# Nanobody side chains at the surface of a HIT domain protein

The target was a HIT domain-containing protein from Actinomycetes.

Target sequence: MRQDWYCDEVIPGRVEVDVVAETATVLAFRPPRPGFGREHVIVVPKAHVSSLLDLTPALAAEMLAVLQQASAQVVARHGGCQVLTTLGDEQHNKHLHWHIAAGDGVARFVTPARSAPSNTAPAAPSASPAPPR

Starting nanobody, numbered sequentially along the chain: QLQLVESGGGLVQPGGSLRLSCAASGFSFGFNHMAWVRQPHGKGLEYIATIVNDGSKTWYSDSVKGRFTISRDNAKNTLYLQMNSLKPEDTAMYYCAKTSLGFLSRPRIGYKGQGTQVTVSS

Folding the sequences together gives this model.
Amino acid sequence: MRQDWYCDEVIPGRVEVDVVAETATVLAFRPPRPGFGREHVIVVPKAHVSSLLDLTPALAAEMLAVLQQASAQVVARHGGCQVLTTLGDEQHNKHLHWHIAAGDGVARFVTPARSAPSNTAPAAPSASPAPPR
Amino acid sequence: QLQLVESGGGLVQPGGSLRLSCAASGFSFGFNHMAWVRQPHGKGLEYIATIVNDGSKTWYSDSVKGRFTISRDNAKNTLYLQMNSLKPEDTAMYYCAKTSLGFLSRPRIGYKGQGTQVTVSS
Repeated sequence: MRQDWYCDEVIPGRVEVDVVAETATVLAFRPPRPGFGREHVIVVPKAHVSSLLDLTPALAAEMLAVLQQASAQVVARHGGCQVLTTLGDEQHNKHLHWHIAAGDGVARFVTPARSAPSNTAPAAPSASPAPPR
Repeated sequence: QLQLVESGGGLVQPGGSLRLSCAASGFSFGFNHMAWVRQPHGKGLEYIATIVNDGSKTWYSDSVKGRFTISRDNAKNTLYLQMNSLKPEDTAMYYCAKTSLGFLSRPRIGYKGQGTQVTVSS
């Protein structure tokens, strides 16, 4: 039997969380402990899906609808947010979850692209993730 | 600033009808399950009807089944309760609630409004 805080505690309601959105297949909630930034929403499928790599097209569409709606609300409150999920050795809990995080205390993943460009940038920029703003 | 604002309560004779409305704001209404709960004076809260986020499934307590109808209009962010064949025991404060379906259809209140009073009296 797998250990999965989402399947074992959150989805059955054994731990109280602030539910942001819920459909038949997807739950979005604010965790009970302080998370990343001033607002932190976690989005999970109710069924156990190990990671992004294991999503079916149907469940992916359902998750994206909730991610878009929840992210739009966070953007409306904070002006912007980061949306991320981890995979492989970066993923500690093997139940797929997405983080939506905004406000002070959210770690920046990349240097803002509108700052100064790197003078040592590699010659093949198309192989890199697009620099966001 | 999550808000749920109930309206439509009042005094009605036994056998009468009322339609309650609940205006919702400050959260994704169409992405949340909703419920009507009631509290008779001096008693605890009673779940009376629940509706899933897309309106495809409903649940009713035995005390209201066949007499009350829950519905929602996600385009207007509004929850409704049509109450027919009202009885004196339906007298209570009625609350609109944002709810979760935790333990397999055991709803949990996340937030409820201020309520609207329904009084059924001769």

All structures and effects on binding described here were computed by a prediction model, not measured in a laboratory.

## The binder's loops and the target's P12–G13 segment

The first step, F103Q, replaced a binder ring that rested on target P12 and G13. Against the starting design, the variant lost on predicted affinity. The model could not place it reliably on the target. Glutamine may have given up the ring's packing without supplying anything in return, and F103 stayed.

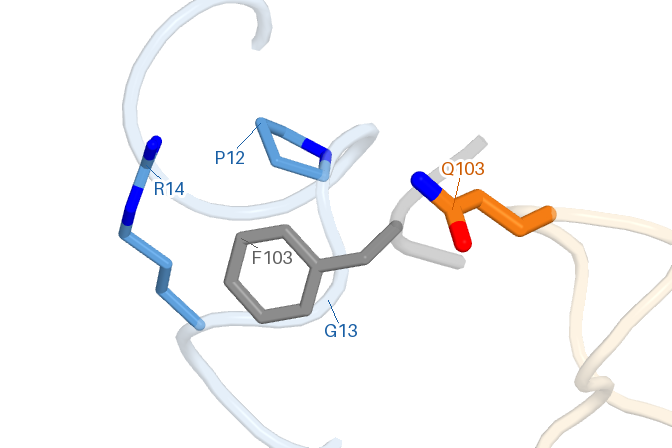
F103Q laid onto the earlier pose, with the old side chain gray, the new one orange and target P12, G13 and R14 blue. These views use one predicted model apiece and draw its polar contacts as dashes; the text goes by what most predictions agree on, which may be fewer bonds.

The next step combined G26N, F27V and T99I. Binder G26 had no steady contact, while F27 grazed target Q73 and T99 grazed target E22. Given these replacements, the model expected greatly diminished binding. No dependable pose emerged. Such faint contacts did not explain the loss, which may have come from altered loop shapes.

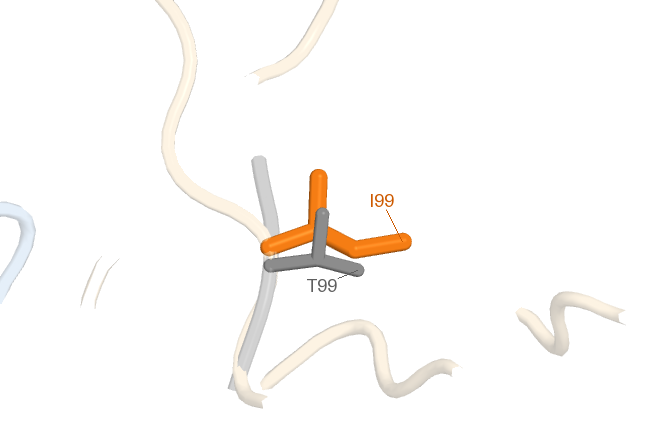
T99I laid onto the earlier pose, with no target residue near enough to draw.

S28Q, H33S and F103E came together. Binder S28 had hydrogen-bonded to target Q69, H33 had lain against target E22 and T23, and F103 against target P12 and G13. Per the model, the combination probably impaired recognition severely. Its position on the target was uncertain, and with separate patches altered at once, no single replacement could be blamed.

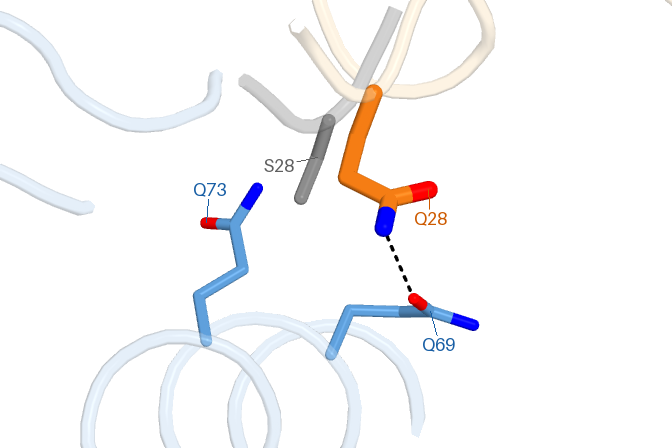
S28Q beside target Q69 and Q73.

R108I replaced a binder arginine that leaned on target G13 and hydrogen-bonded to its backbone. Set against the starting design, the variant was predicted to be a far weaker binder. The model found no convincing complex. Isoleucine is shorter and has no side-chain donor, so loss of that hydrogen bond was a likely cause.

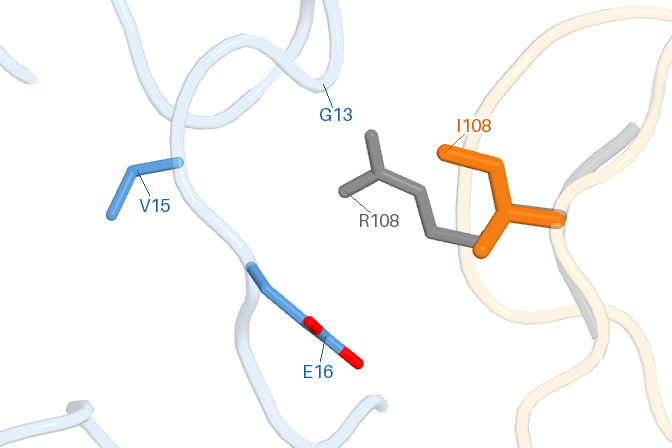
R108I laid onto the earlier pose, near target G13, V15 and E16.

S100T and F103Y changed the binder serine that hydrogen-bonded to target E22 and the ring on target P12 and G13. Against the starting design, still the best so far, the pair lost heavily on predicted affinity. It had no reliable pose. An added methyl or hydroxyl may have crowded the interface, but their effects could not be separated.

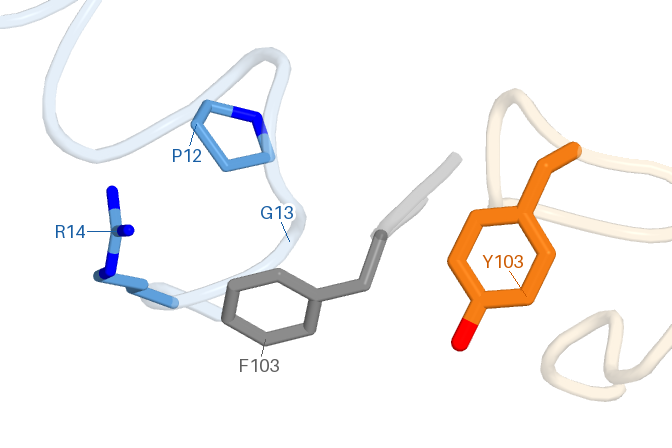
F103Y laid onto the earlier pose, near target P12, G13 and R14.

## The target strand from D18 to E22

Another step joined T58I, F103H and G110Q. Of the old binder residues, only F103 had steady partners, target P12 and G13. Given these replacements, the model expected improved binding, and all were carried forward in the best design so far.

Binder Q110 now lay against target V19 and hydrogen-bonded to its backbone, while I58 and H103 made no lasting contact. Glutamine's amide can reach a strand's backbone where glycine has no side chain to offer. That was a plausible source of the gain, although no variant isolated it.

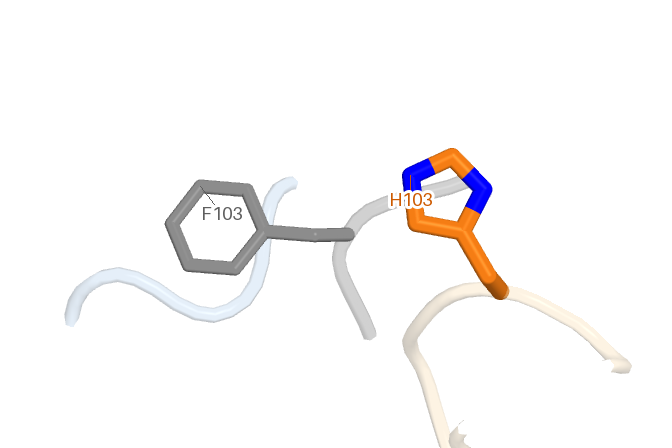
F103H with the old binder laid onto the new pose and no target residue near enough to draw.

L101S changed a binder leucine whose backbone hydrogen-bonded to target E22. Per the model, it probably impaired recognition greatly. The variant could not be placed with confidence. Serine has the same backbone groups, so the bond alone did not explain this; leucine's side chain may have helped hold the loop in position.

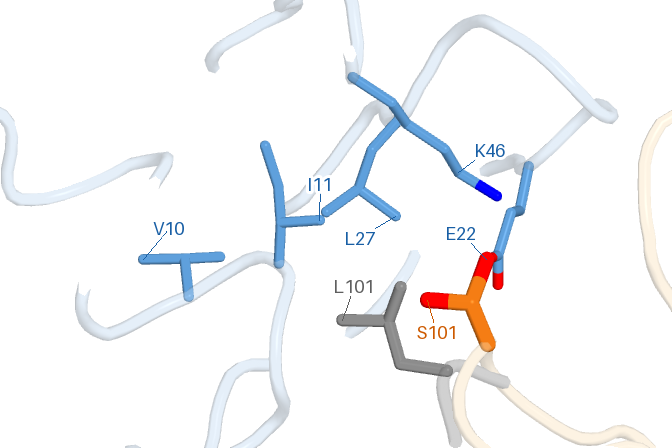
L101S among target V10, I11, E22, L27 and K46.

N32T replaced the binder asparagine that hydrogen-bonded to the backbone of target V20. Set against the best design so far, the variant was a weaker binder in the prediction. T32 lost the bond and only brushed target E22. Threonine is polar too, but its hydroxyl probably could not reach as far as the amide had.

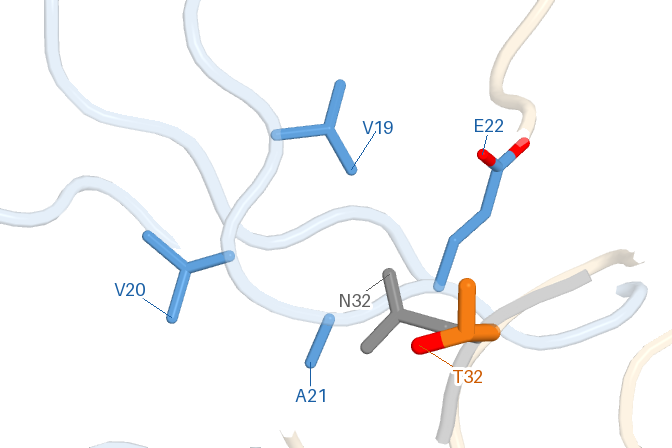
N32T beside target V19, V20, A21 and E22.

H33S, L101G and Q110N followed. Binder H33 had rested on target E22 and T23, the L101 backbone had bonded to target E22, and Q110 to the backbone of target V19. Against the best design so far, the variant lost by a wide margin on modelled affinity. No trustworthy pose remained. Every side chain became shorter, so lost packing, a looser loop and reduced reach could each have contributed.

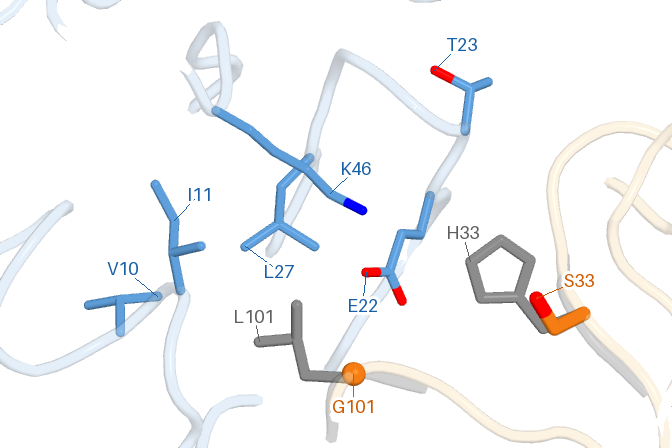
L101G and H33S with target V10, I11, E22, T23, L27 and K46.

S28G and L101F altered the binder serine bonded to target Q69 and the leucine whose backbone met target E22. Given this pair, the model expected sharply diminished binding. It left the complex unresolved. Glycine removed the serine hydroxyl, and phenylalanine, though hydrophobic, may have fitted poorly in leucine's place.

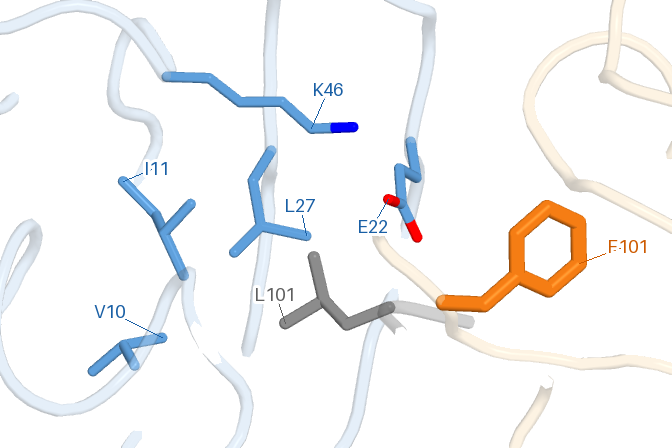
L101F laid onto the earlier pose, among target V10, I11, E22, L27 and K46.

## The surface around target V19

F31M, S100K and R108Q made up the next step. Binder F31 had covered target A21, T23, A65, V66 and Q69 and paired backbone to backbone with target E22. Binder S100 by now rested on target V19, and R108 bonded to the backbone of target G13. Per the model, these replacements probably impaired recognition.

M31 kept the backbone pairing but lost target T23, and Q108 kept its hydrogen bond but lost its packing. K100 touched target V19 and L27 and bonded to the backbones of target V10 and I11. Those new bonds apparently did not repay the lost packing, or perhaps the cost of partly burying a charge.

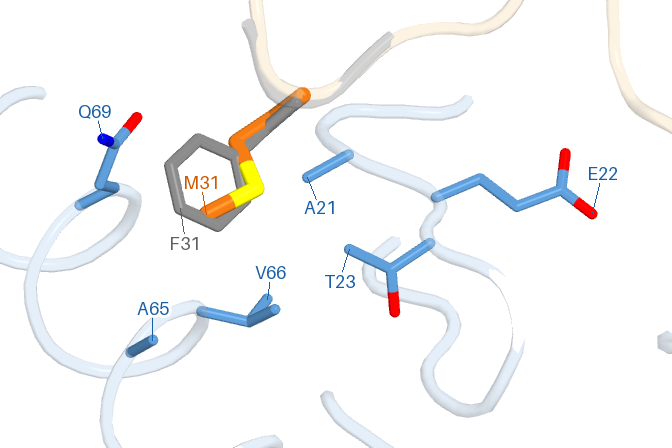
F31M against target A21, E22, T23, A65, V66 and Q69.

N32I returned to the binder amide that bonded to the backbone of target V20. Set against the best design so far, this variant was predicted to bind more weakly. I32 settled against target V19, and binder Q110 gained a hydrogen bond to the backbone of target V17. As with threonine, the missing bond to target V20 seemed to matter more than what took its place.

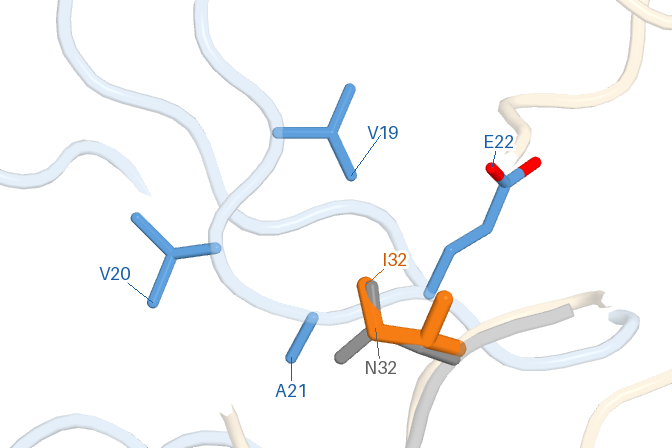
N32I beside target V19, V20, A21 and E22.

S100Y enlarged the binder serine that lay on target V19. Against the best design so far, the variant won on predicted affinity, and Y100 was carried forward. The tyrosine still contacted target V19, while binder H103 gained a backbone-to-backbone hydrogen bond with target I11. The ring may have filled the space beside the nonpolar valine better and steadied the rest of the loop.

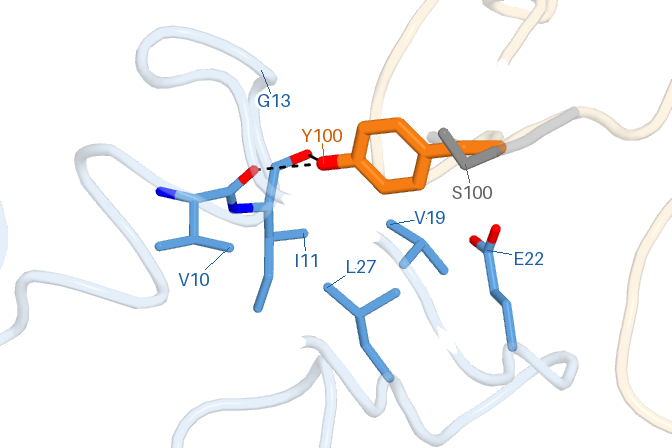
S100Y among target V10, I11, G13, V19, E22 and L27.

## The target helix and loop flanking the strand

S28L, F31K and L101R were made together. Binder S28 had bonded to target Q69, F31 had spanned the target's strand and helix, and the L101 backbone had bonded to target E22. Given these replacements, the model expected much poorer binding. It offered no credible pose. Lysine probably suited the largely nonpolar patch under F31 badly, though the lost hydroxyl and the added arginine could also have mattered.

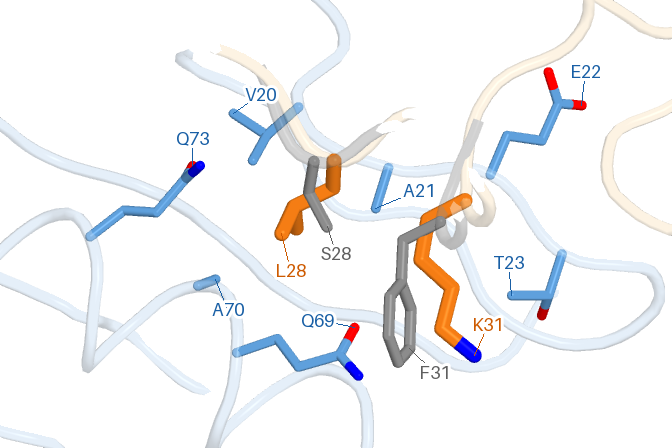
F31K and S28L with target V20, A21, E22, T23, Q69, A70 and Q73.

H103K came with S105P. Binder H103 had lain against target I11 and paired with its backbone, whereas S105 had no regular partner. Per the model, the pair probably enhanced recognition, and both joined the best design so far.

K103 kept the same contacts, P105 made no steady ones, and binder Q110 gained a hydrogen bond to target D18. Proline may have stiffened the loop in a useful shape, or lysine may have complemented this acidic region of the target. Neither was tested alone.

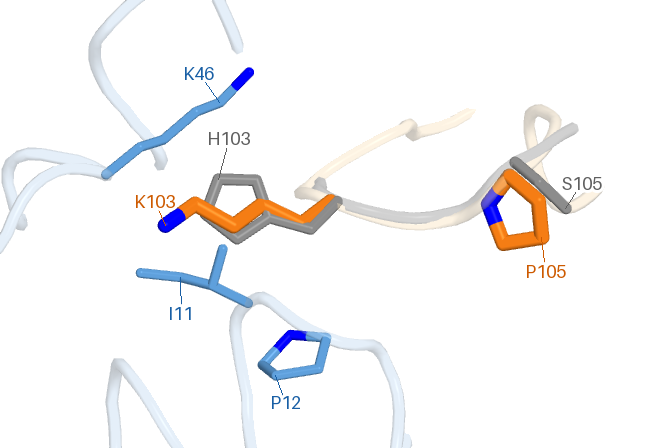
H103K and S105P near target I11, P12 and K46.

The next step combined N53Y, Y100R and R108L, at binder residues that had contacted target T23, V19 and G13, respectively. Set against the best design so far, the variant was computed to be a far weaker binder.

Y53 stayed on target T23, but L108 lost its hold on target G13. R100 touched target V19 and L27, bonded to the backbones of target V10 and I11, and formed a salt bridge with target E22, while coming close to the positive charge of target K46. Meanwhile, binder L101 and G102 lost their backbone bonds to target E22, as did binder K103 to target I11. Arginine may have competed with its own loop for these partners, though the change at position 108 could also account for much of the loss.

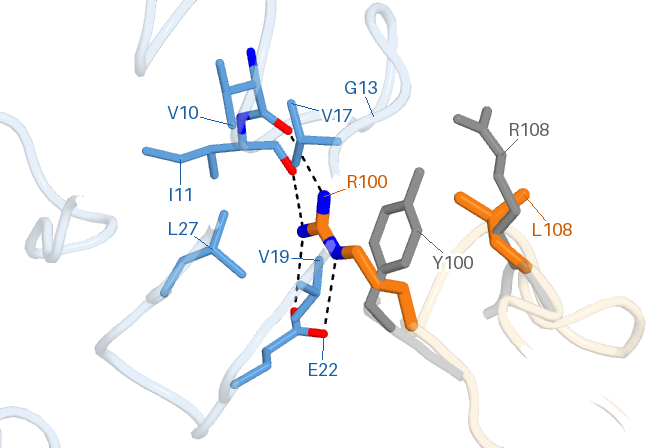
Y100R and R108L with target V10, I11, G13, V17, V19, E22 and L27.

S28F, F31L and K103F changed the binder serine on target Q69, the ring between the target's strand and helix, and the lysine on target I11. Against the best design so far, the variant fell far behind on predicted affinity. Its placement was unreliable. Added bulk at position 28 or reduced coverage at 31 may have been responsible, and the return to F103 could not be judged separately.

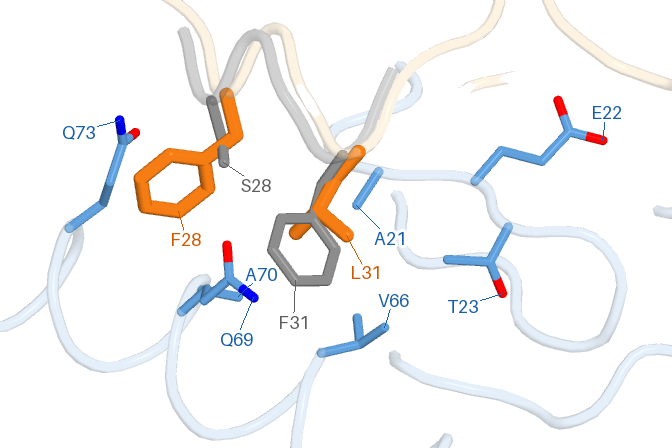
F31L and S28F with target A21, E22, T23, V66, Q69, A70 and Q73.

K98M and Q110Y replaced binder residues that both hydrogen-bonded to the backbone of target V19, with Q110 also bonding to target D18. Given this pair, the model expected greatly diminished binding. No well-defined complex resulted. Methionine lacks lysine's donor group and tyrosine cannot copy an amide's geometry, so the grip on the strand probably suffered.

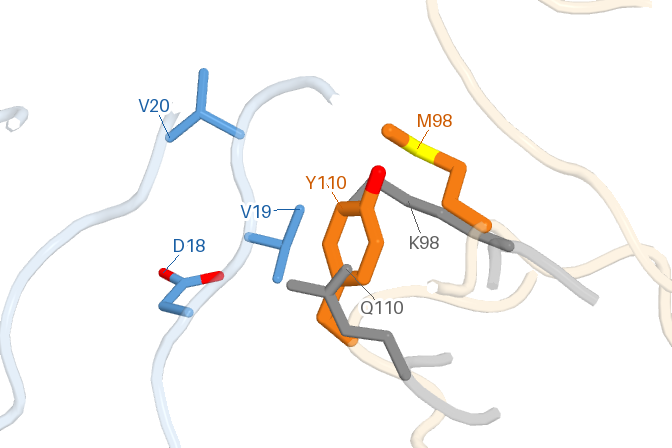
Q110Y and K98M beside target D18, V19 and V20.

## The whole interface

The best design overall carried T58I, S100Y, F103K, S105P and G110Q. It was predicted to bind far better than the start, with moderate confidence in the modelled interface.

Final sequence: QLQLVESGGGLVQPGGSLRLSCAASGFSFGFNHMAWVRQPHGKGLEYIATIVNDGSKIWYSDSVKGRFTISRDNAKNTLYLQMNSLKPEDTAMYYCAKTYLGKLPRPRIQYKGQGTQVTVSS

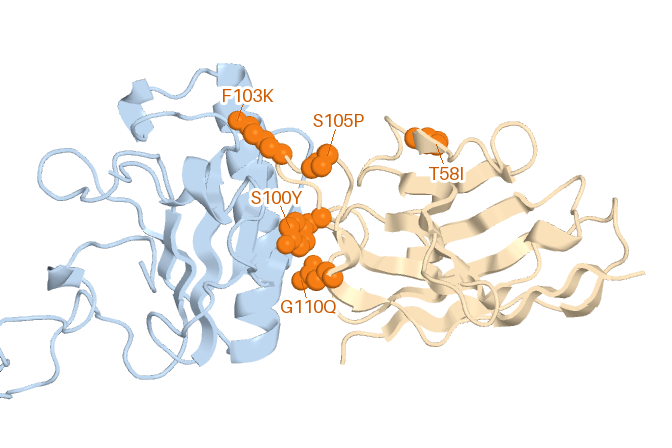
The final complex, with the target pale blue, the binder pale orange and side chains that differ from the start as orange spheres.

Along the target strand, the predictions favored polar side chains able to reach its backbone: binder N32 for target V20, and binder K98 and Q110 for target V19. Binder R108 played the same role at target G13. Single replacements supported N32 and R108 directly.

Toward the helix, the favored design kept a small hydroxyl at binder S28 for target Q69 and an aromatic F31 over target A21, A65 and V66, with binder H33 and N53 on target T23. These preferences were less certain, since those positions changed only in combinations.

In the binder's long loop, the predictions favored tyrosine at 100 against target V19 and leucine at 101, with the backbone of 101 and 102 meeting target E22. Binder K103, favored together with P105, paired with target I11, and binder L104 rested on target P12.

The predictions argued against trading the donors at binder 32 and 108 for short branched side chains, and against shrinking L101. Combinations that put a positive charge at binder 31, 100 or 101 also fared poorly, even when they added hydrogen bonds or a salt bridge.